The target is an Lrp/AsnC ligand binding domain-containing protein from Lentibacter.

Target sequence: MSDCVFVQLRCKPGTTYKVAEALVMKELHSELYSTSGEWDLLLKVYVPKGEDIGKFINDQLLDVVDIERSLTTLTFKVF

Starting minibinder: GVEITIRAPKNILVRPFILLFANSKYSKGGKPLIGIILRIRDKKTGEVSLASFFKDEPLSEKVKKVLKKYGVKVEVN

Computed backbone of the complex, before any changes:
Amino acid sequence: MSDCVFVQLRCKPGTTYKVAEALVMKELHSELYSTSGEWDLLLKVYVPKGEDIGKFINDQLLDVVDIERSLTTLTFKVF
Amino acid sequence: GVEITIRAPKNILVRPFILLFANSKYSKGGKPLIGIILRIRDKKTGEVSLASFFKDEPLSEKVKKVLKKYGVKVEVN
Repeated sequence: MSDCVFVQLRCKPGTTYKVAEALVMKELHSELYSTSGEWDLLLKVYVPKGEDIGKFINDQLLDVVDIERSLTTLTFKVF
Repeated sequence: GVEITIRAPKNILVRPFILLFANSKYSKGGKPLIGIILRIRDKKTGEVSLASFFKDEPLSEKVKKVLKKYGVKVEVN
């Protein structure tokens, strides 16, 4: 069983498409969206059960150039 | 919206990603820049390739070669 989290990324100006390509190749996410506002990309990520979520995400993003910030949002099903 | 039609051989899995870039003030003619990334997987070999292009621009020779290699036909409206 894997955990579902959302990751928002802010990319260096002009690099969002290049970052998106790198993420598509990693097959890290089940869904990827471009967004307006403070963040540039939104990823839906299933983290393998038993993994430290923060570490897993950071390890996957570590070698992706031009990511300036990331925010991982945990989800809980309460409805 | 943007509609994408994809035709590919049975063993070739194509997954599109559509991006609307937040920097629309830099887009040509004031229109949003729409990027398309196709992730192409050959189910028999496990090989993964990308074909990345912009909706209203001619396909690059690199992209054309990737599409031809995998027998992928794409139409964007």

All structures and binding effects described here are computed, and none has been measured.

The first mutant of the binder, Gly35Pro/Arg39Lys, ranks worse than the starting design. In that design, binder Gly35 grazes target Tyr17, while binder Arg39 lies against target Val24 and forms a salt bridge with Glu27. The mutant yields no reliable model of the complex. Proline may distort the binder's third strand, or the shorter lysine may serve Glu27 less well, but the two effects cannot be separated. The starting design remains the current lead.

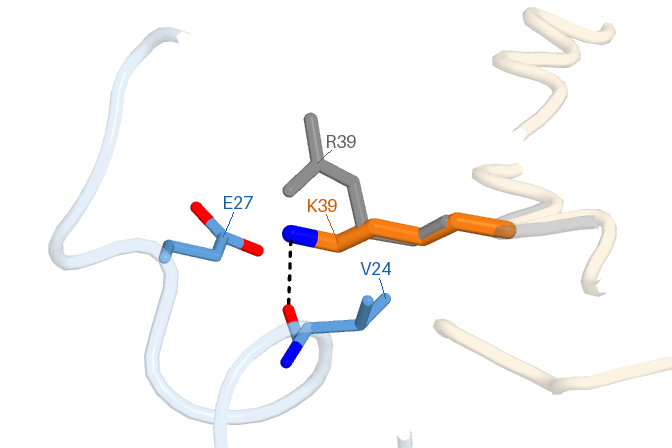
Arg39Lys beside target Val24 and Glu27, with the old side chain in gray, the new one in orange and target residues in blue. Throughout, dashed lines are the polar contacts of just the one model drawn; a bond that most other predictions lack is treated as absent in the text.

Arg41Ile/Phe53His is predicted to be harmful. Binder Arg41 also pairs with target Glu27, and the backbone of binder Phe53 hydrogen-bonds to target Tyr17. The mutant's placement is uncertain, but isoleucine cannot form a salt bridge, which is one plausible cost. The histidine may contribute too.

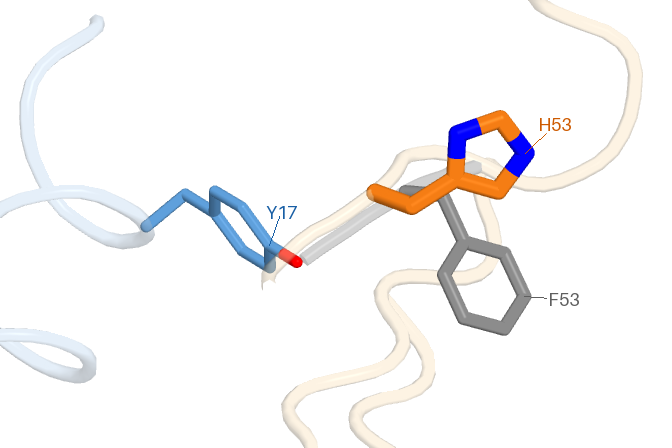
Phe53His near target Tyr17.

On its own, Phe17Leu is expected to hurt. Binder Phe17, on the second strand, rests against target Val24, His29 and Leu32, and with leucine there is no dependable bound arrangement. Both side chains are hydrophobic, so this patch may prefer a flat ring to a branched chain.

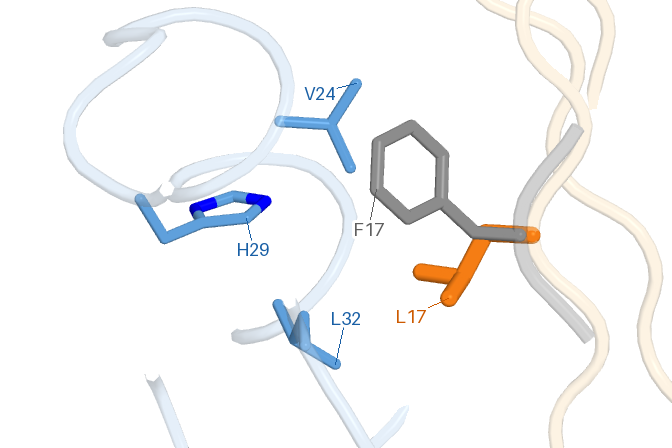
Phe17Leu with target Val24, His29 and Leu32.

Phe53Glu is predicted to destabilize the complex. Binder Phe53 bonds to target Tyr17 through its backbone, which glutamate could also do, yet the mutant cannot be placed with confidence. The contacts do not explain this, although glutamate may support the binder's fourth strand less well.

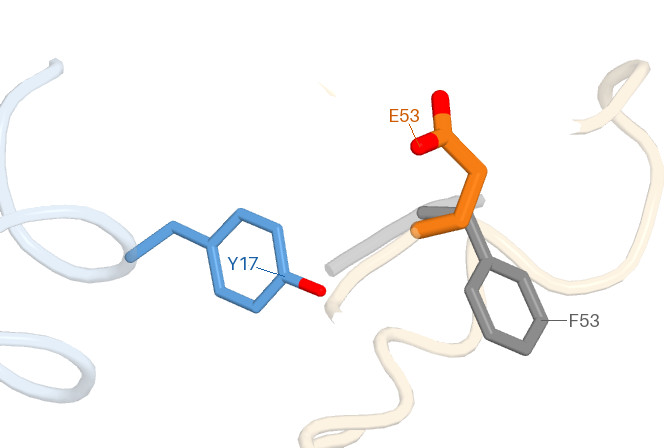
Phe53Glu near target Tyr17.

The triple mutant Arg15Ser/Ile37Leu/Leu50Lys ranks worse. In the current lead, binder Arg15 hydrogen-bonds to the backbone of target Ser30. Binder Ile37 covers Tyr17, Ala20, Glu21 and Val24 on the target helix, and binder Leu50 meets Glu21 and Met25 on the same helix. Reshaping one hydrophobic side chain and putting a charge on its neighbor could spoil that fit, but no trustworthy structure emerges and no single mutation can be blamed.

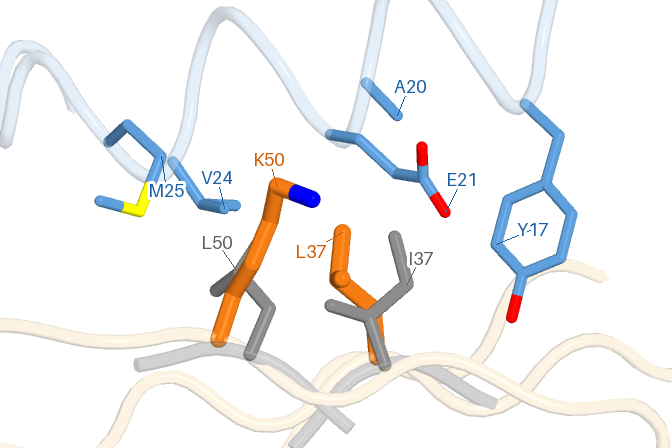
Ile37Leu/Leu50Lys with target Tyr17, Ala20, Glu21, Val24 and Met25.

Asn23Asp/Val48Ile is predicted to be tolerated, with no real gain. Binder position 23, in a loop, makes no lasting target contact either way. At binder position 48, isoleucine keeps valine's contact with target Met25 and also reaches Glu27. The added contact brings no evident benefit, and neither mutation is kept.

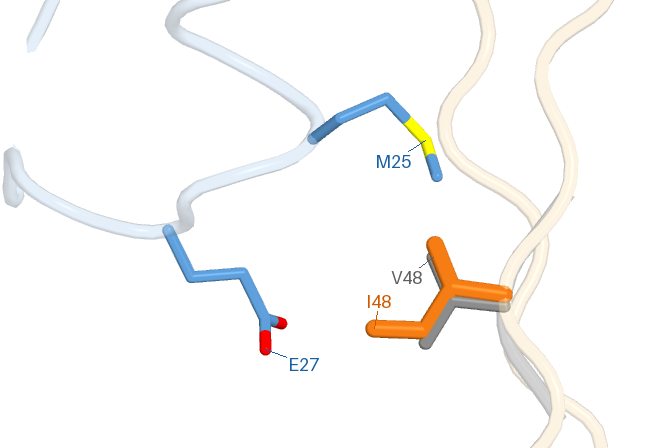
Val48Ile beside target Met25 and Glu27.

The pair Phe17Pro/Ala22Pro is predicted to be damaging. It removes the binder ring that sits against target Val24, His29 and Leu32, and alters a loop residue that has no persistent target contact. The modelled complex becomes unreliable. Losing the ring may be enough, though either proline could also strain the backbone.

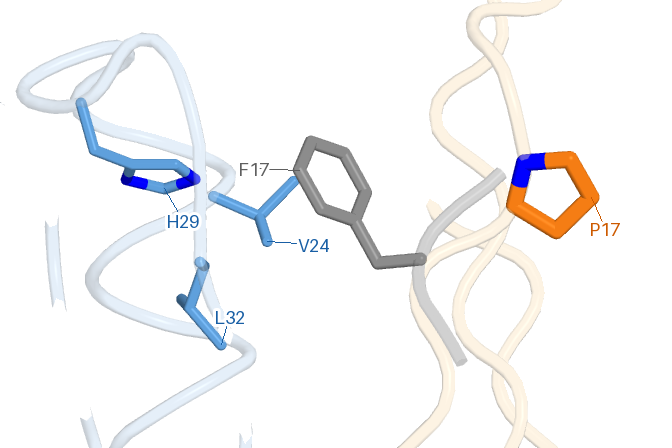
Phe17Pro with target Val24, His29 and Leu32.

Arg15Lys is predicted to be harmless. The binder arginine's hydrogen bond to the backbone of target Ser30 gives way to a light touch on His29 and Ser30. That bond appears dispensable, but lysine offers no advantage, so the starting design is still the current lead.

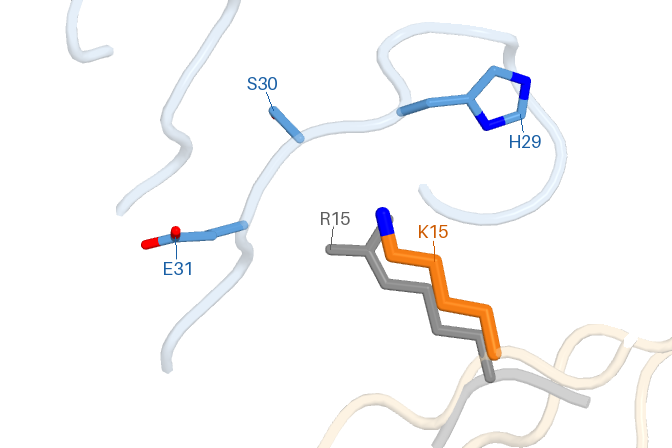
Arg15Lys near target His29, Ser30 and Glu31.

Phe17His/Gly35Phe ranks better and becomes the current lead. Where glycine only brushed target Tyr17, binder Phe35 lies against both Tyr17 and Glu21. Binder His17 keeps a flat ring against target Val24 but gives up the packing with His29 and Leu32. Filling the space beside the target helix is an appealing explanation, though neither mutation is tested alone.

The surrounding interface shifts as well. Binder Leu19 and Ile37 no longer rest on target Tyr17, and binder Ile36 loses its backbone hydrogen bond to it. Meanwhile, salt bridges appear from binder Arg15 to target Glu27 and from binder Lys25 to target Asp40, and binder Tyr26 hydrogen-bonds to target Thr16.

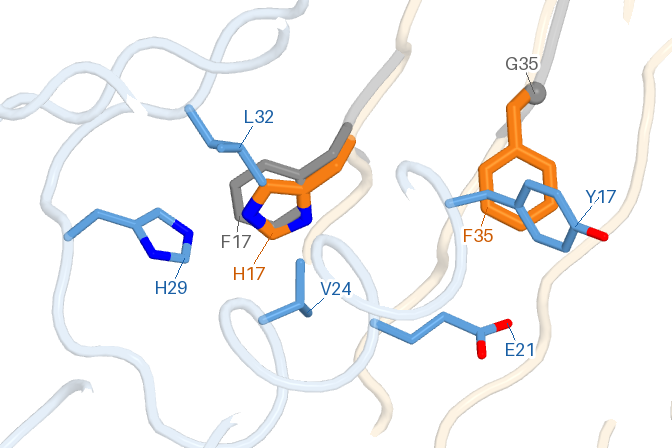
Phe17His/Gly35Phe with target Tyr17, Glu21, Val24, His29 and Leu32.

Tried again in this background, Arg15Lys ranks about level with the current lead and is not kept. Binder Arg15 now has both the salt bridge to target Glu27 and the bond to Ser30, whereas lysine only skims Glu27. The loss may matter little because binder Arg39 is also in reach of that glutamate.

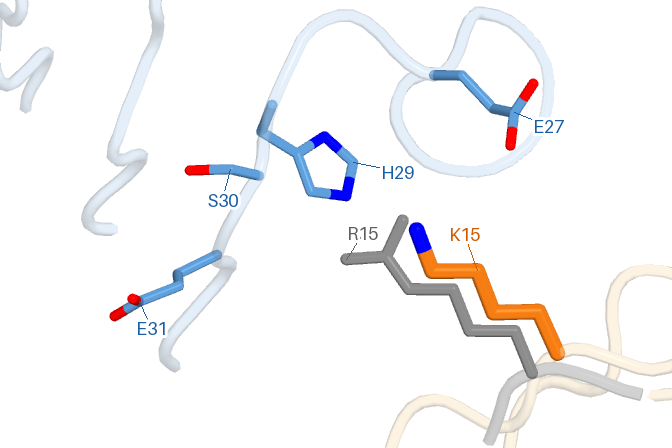
Arg15Lys near target Glu27, His29, Ser30 and Glu31.

Leu19Ala/Ile37Leu is expected to hurt badly. Binder Leu19 sits against Leu32 and Tyr33 on the target strand, and binder Ile37 against Ala20, Glu21 and Val24 on the target helix. The mutant has no credible docked structure, perhaps because it disturbs both patches at once: alanine removes most of a side chain, and leucine moves a branch point. Ile37Leu has now appeared in two unfavorable mutants, but never by itself.

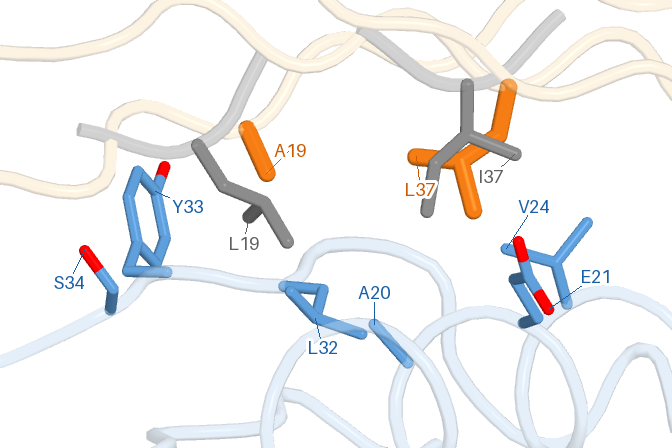
Leu19Ala/Ile37Leu with target Ala20, Glu21, Val24, Leu32, Tyr33 and Ser34.

Leu20Pro is predicted to stabilize the complex greatly, and it joins the current lead. Binder position 20 keeps its backbone hydrogen bond to target Ser34. Proline has no amide hydrogen to donate, but its carbonyl can still accept a bond. Elsewhere, binder Tyr26 gains a hydrogen bond to the backbone of target Gly14, and the bridge from binder Lys25 to target Asp40 disappears. A reasonable inference is that proline's ring holds the end of the second strand in a shape that suits the target and helps position the following loop.

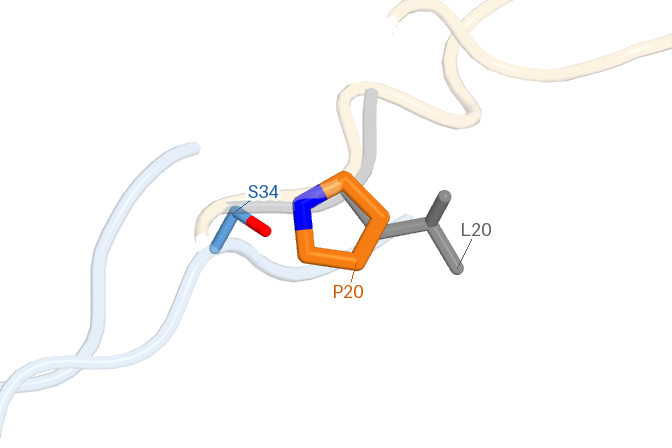
Leu20Pro beside target Ser34.

Leu13Lys/Phe54Tyr/Glu75Lys is predicted to be advantageous, and all three mutations are carried forward. Binder Tyr54 makes glancing contact with target Tyr17, which Phe54 had stopped touching consistently. Binder positions 13 and 75 have no stable target contact before or after. So little changes at the interface that the contacts do not account for the gain. A more positive overall charge or an effect on the binder's own fold might contribute.

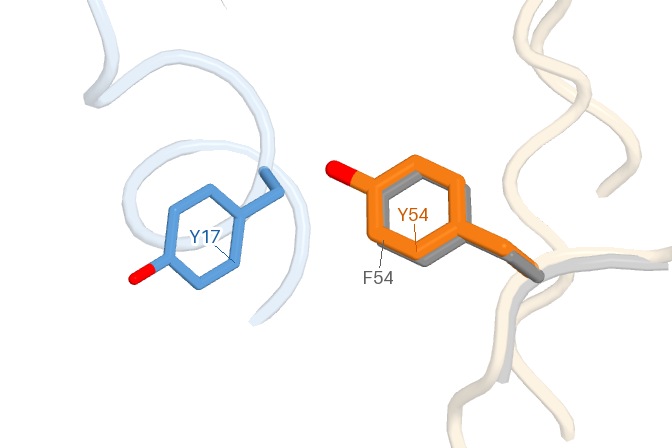
Phe54Tyr near target Tyr17.

With Pro20Gln, the design ranks worse, so proline stays. The binder's backbone hydrogen bond to target Ser34 survives. Since leucine, proline and glutamine all make this bond, its mere presence cannot explain their differences, which supports the idea that proline's rigidity is what counts.

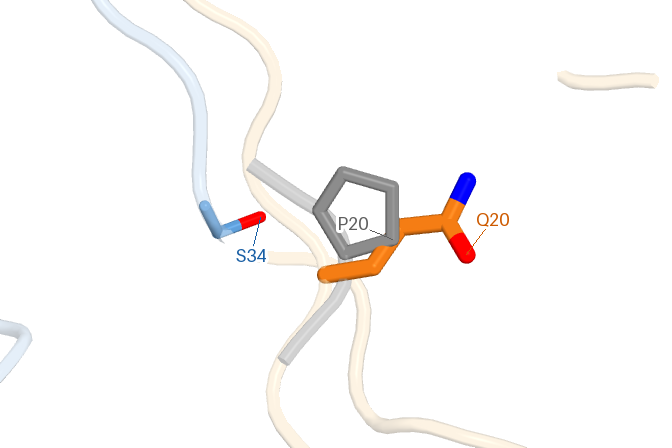
Pro20Gln beside target Ser34.

Lys25Leu/Phe35Tyr/Arg39Met is predicted to be severely damaging. Binder Met39 still lies against target Val24 and Glu27, but it lacks arginine's salt bridge to Glu27 and its hydrogen bonds to the backbones of Val24 and Met25. Binder Arg41 picks up a bridge to Glu27 while binder Arg15 loses its own. Binder Tyr35 keeps the ring contacts and adds a hydrogen bond to target Glu21, as binder Ser52 stops packing against that residue. Binder Leu25 drops a faint contact with target Pro13 and Gly14. Losing the polar network around Arg39 seems the likeliest cause, although the other two mutations may share the blame.

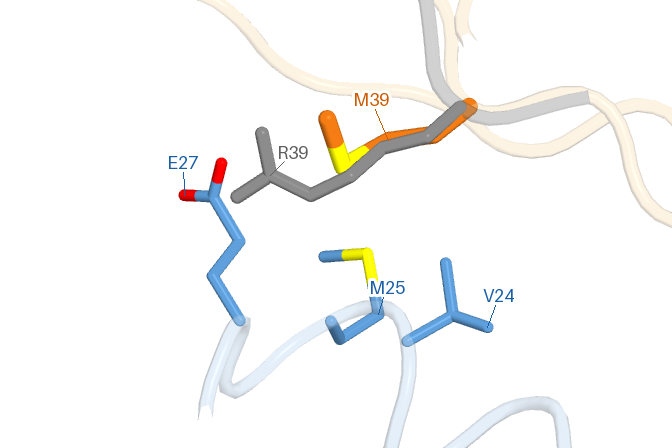
Arg39Met with target Val24, Met25 and Glu27.

For Ser49Asp/Lys75Glu, the predicted effect is neutral, and the current lead stands. Neither binder position engages the target consistently in either form. Restoring Glu75 without evident cost suggests that Lys75 was not essential to the earlier gain, and it weakens the case for overall charge.

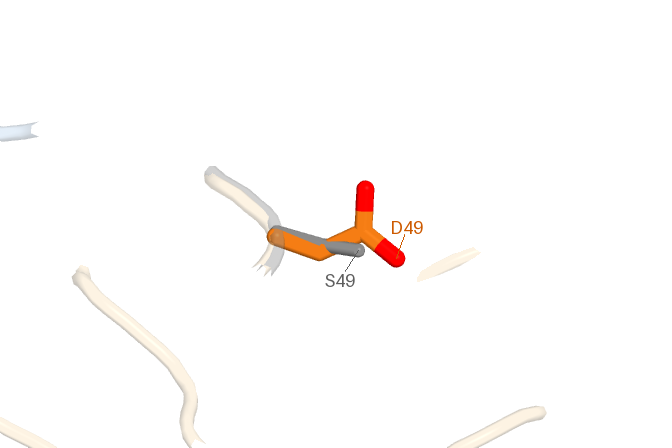
Ser49Asp on the binder, with no target residue close enough to be drawn.

Asn23Asp/Lys25Asp is predicted to be tolerated but no improvement, and it is not adopted. Binder Asp23 comes near the like charge of target Asp40, where asparagine had no lasting contact. Binder Asp25 loses lysine's light touch on target Pro13 and Gly14. These loop positions seem to contribute little, perhaps because they can move or are screened by water.

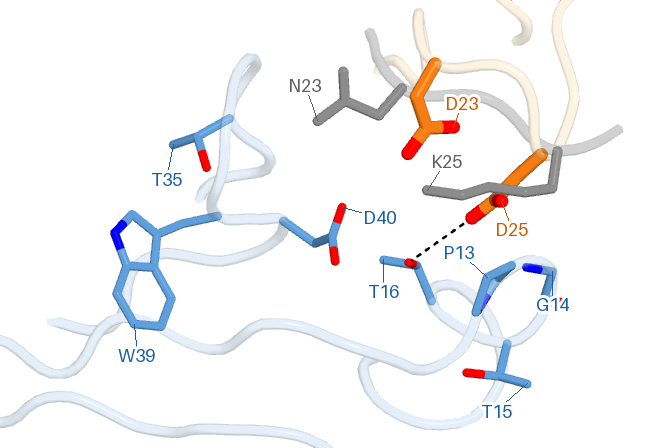
Asn23Asp/Lys25Asp with nearby target residues including Pro13, Gly14 and Asp40.

The best design overall carries Leu13Lys/Phe17His/Leu20Pro/Gly35Phe/Phe54Tyr/Glu75Lys. It ranks far better than the starting design, and its interface is predicted with confidence.

Final minibinder: GVEITIRAPKNIKVRPHILPFANSKYSKGGKPLIFIILRIRDKKTGEVSLASFYKDEPLSEKVKKVLKKYGVKVKVN

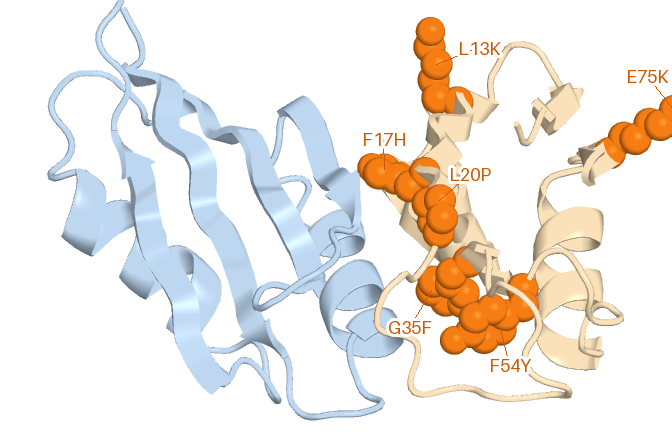
The whole final complex, with the target in pale blue, the binder in pale orange and side chains that differ from the start as orange spheres.

The predictions favor a binder that covers the target helix with hydrophobic side chains. Binder Phe35 lies on target Tyr17 and Glu21, binder Ile37 on Ala20, Glu21 and Val24, and binder Val48 and Leu50 on Met25, while binder Ser52 hydrogen-bonds to Glu21. Along the target strand, they favor a substantial hydrophobic residue such as binder Leu19 against Leu32, Tyr33 and Ser34, with binder Phe21 spanning target Thr16, Tyr17 and Ser34. Between those two binder residues, proline at position 20 is the clearest single gain.

At binder position 17, a flat ring appears preferable. The final histidine, introduced together with Phe35, touches target Val24 and Leu32 and hydrogen-bonds to His29. At binder position 39, the models favor arginine, which can pair with target Glu27 while bonding to the backbone at the end of the helix. Binder position 15 accepts lysine as well as arginine, and loop positions 23 and 25 tolerate aspartate.

Single mutations in the binder argue against leucine at 17, glutamate at 53 and replacing the proline at 20. With less certainty, because the evidence comes from combined mutations, the predictions also discourage shrinking Leu19, swapping Ile37 for leucine, putting a charge at 50, replacing Arg39, or placing proline at strand positions 17 or 35.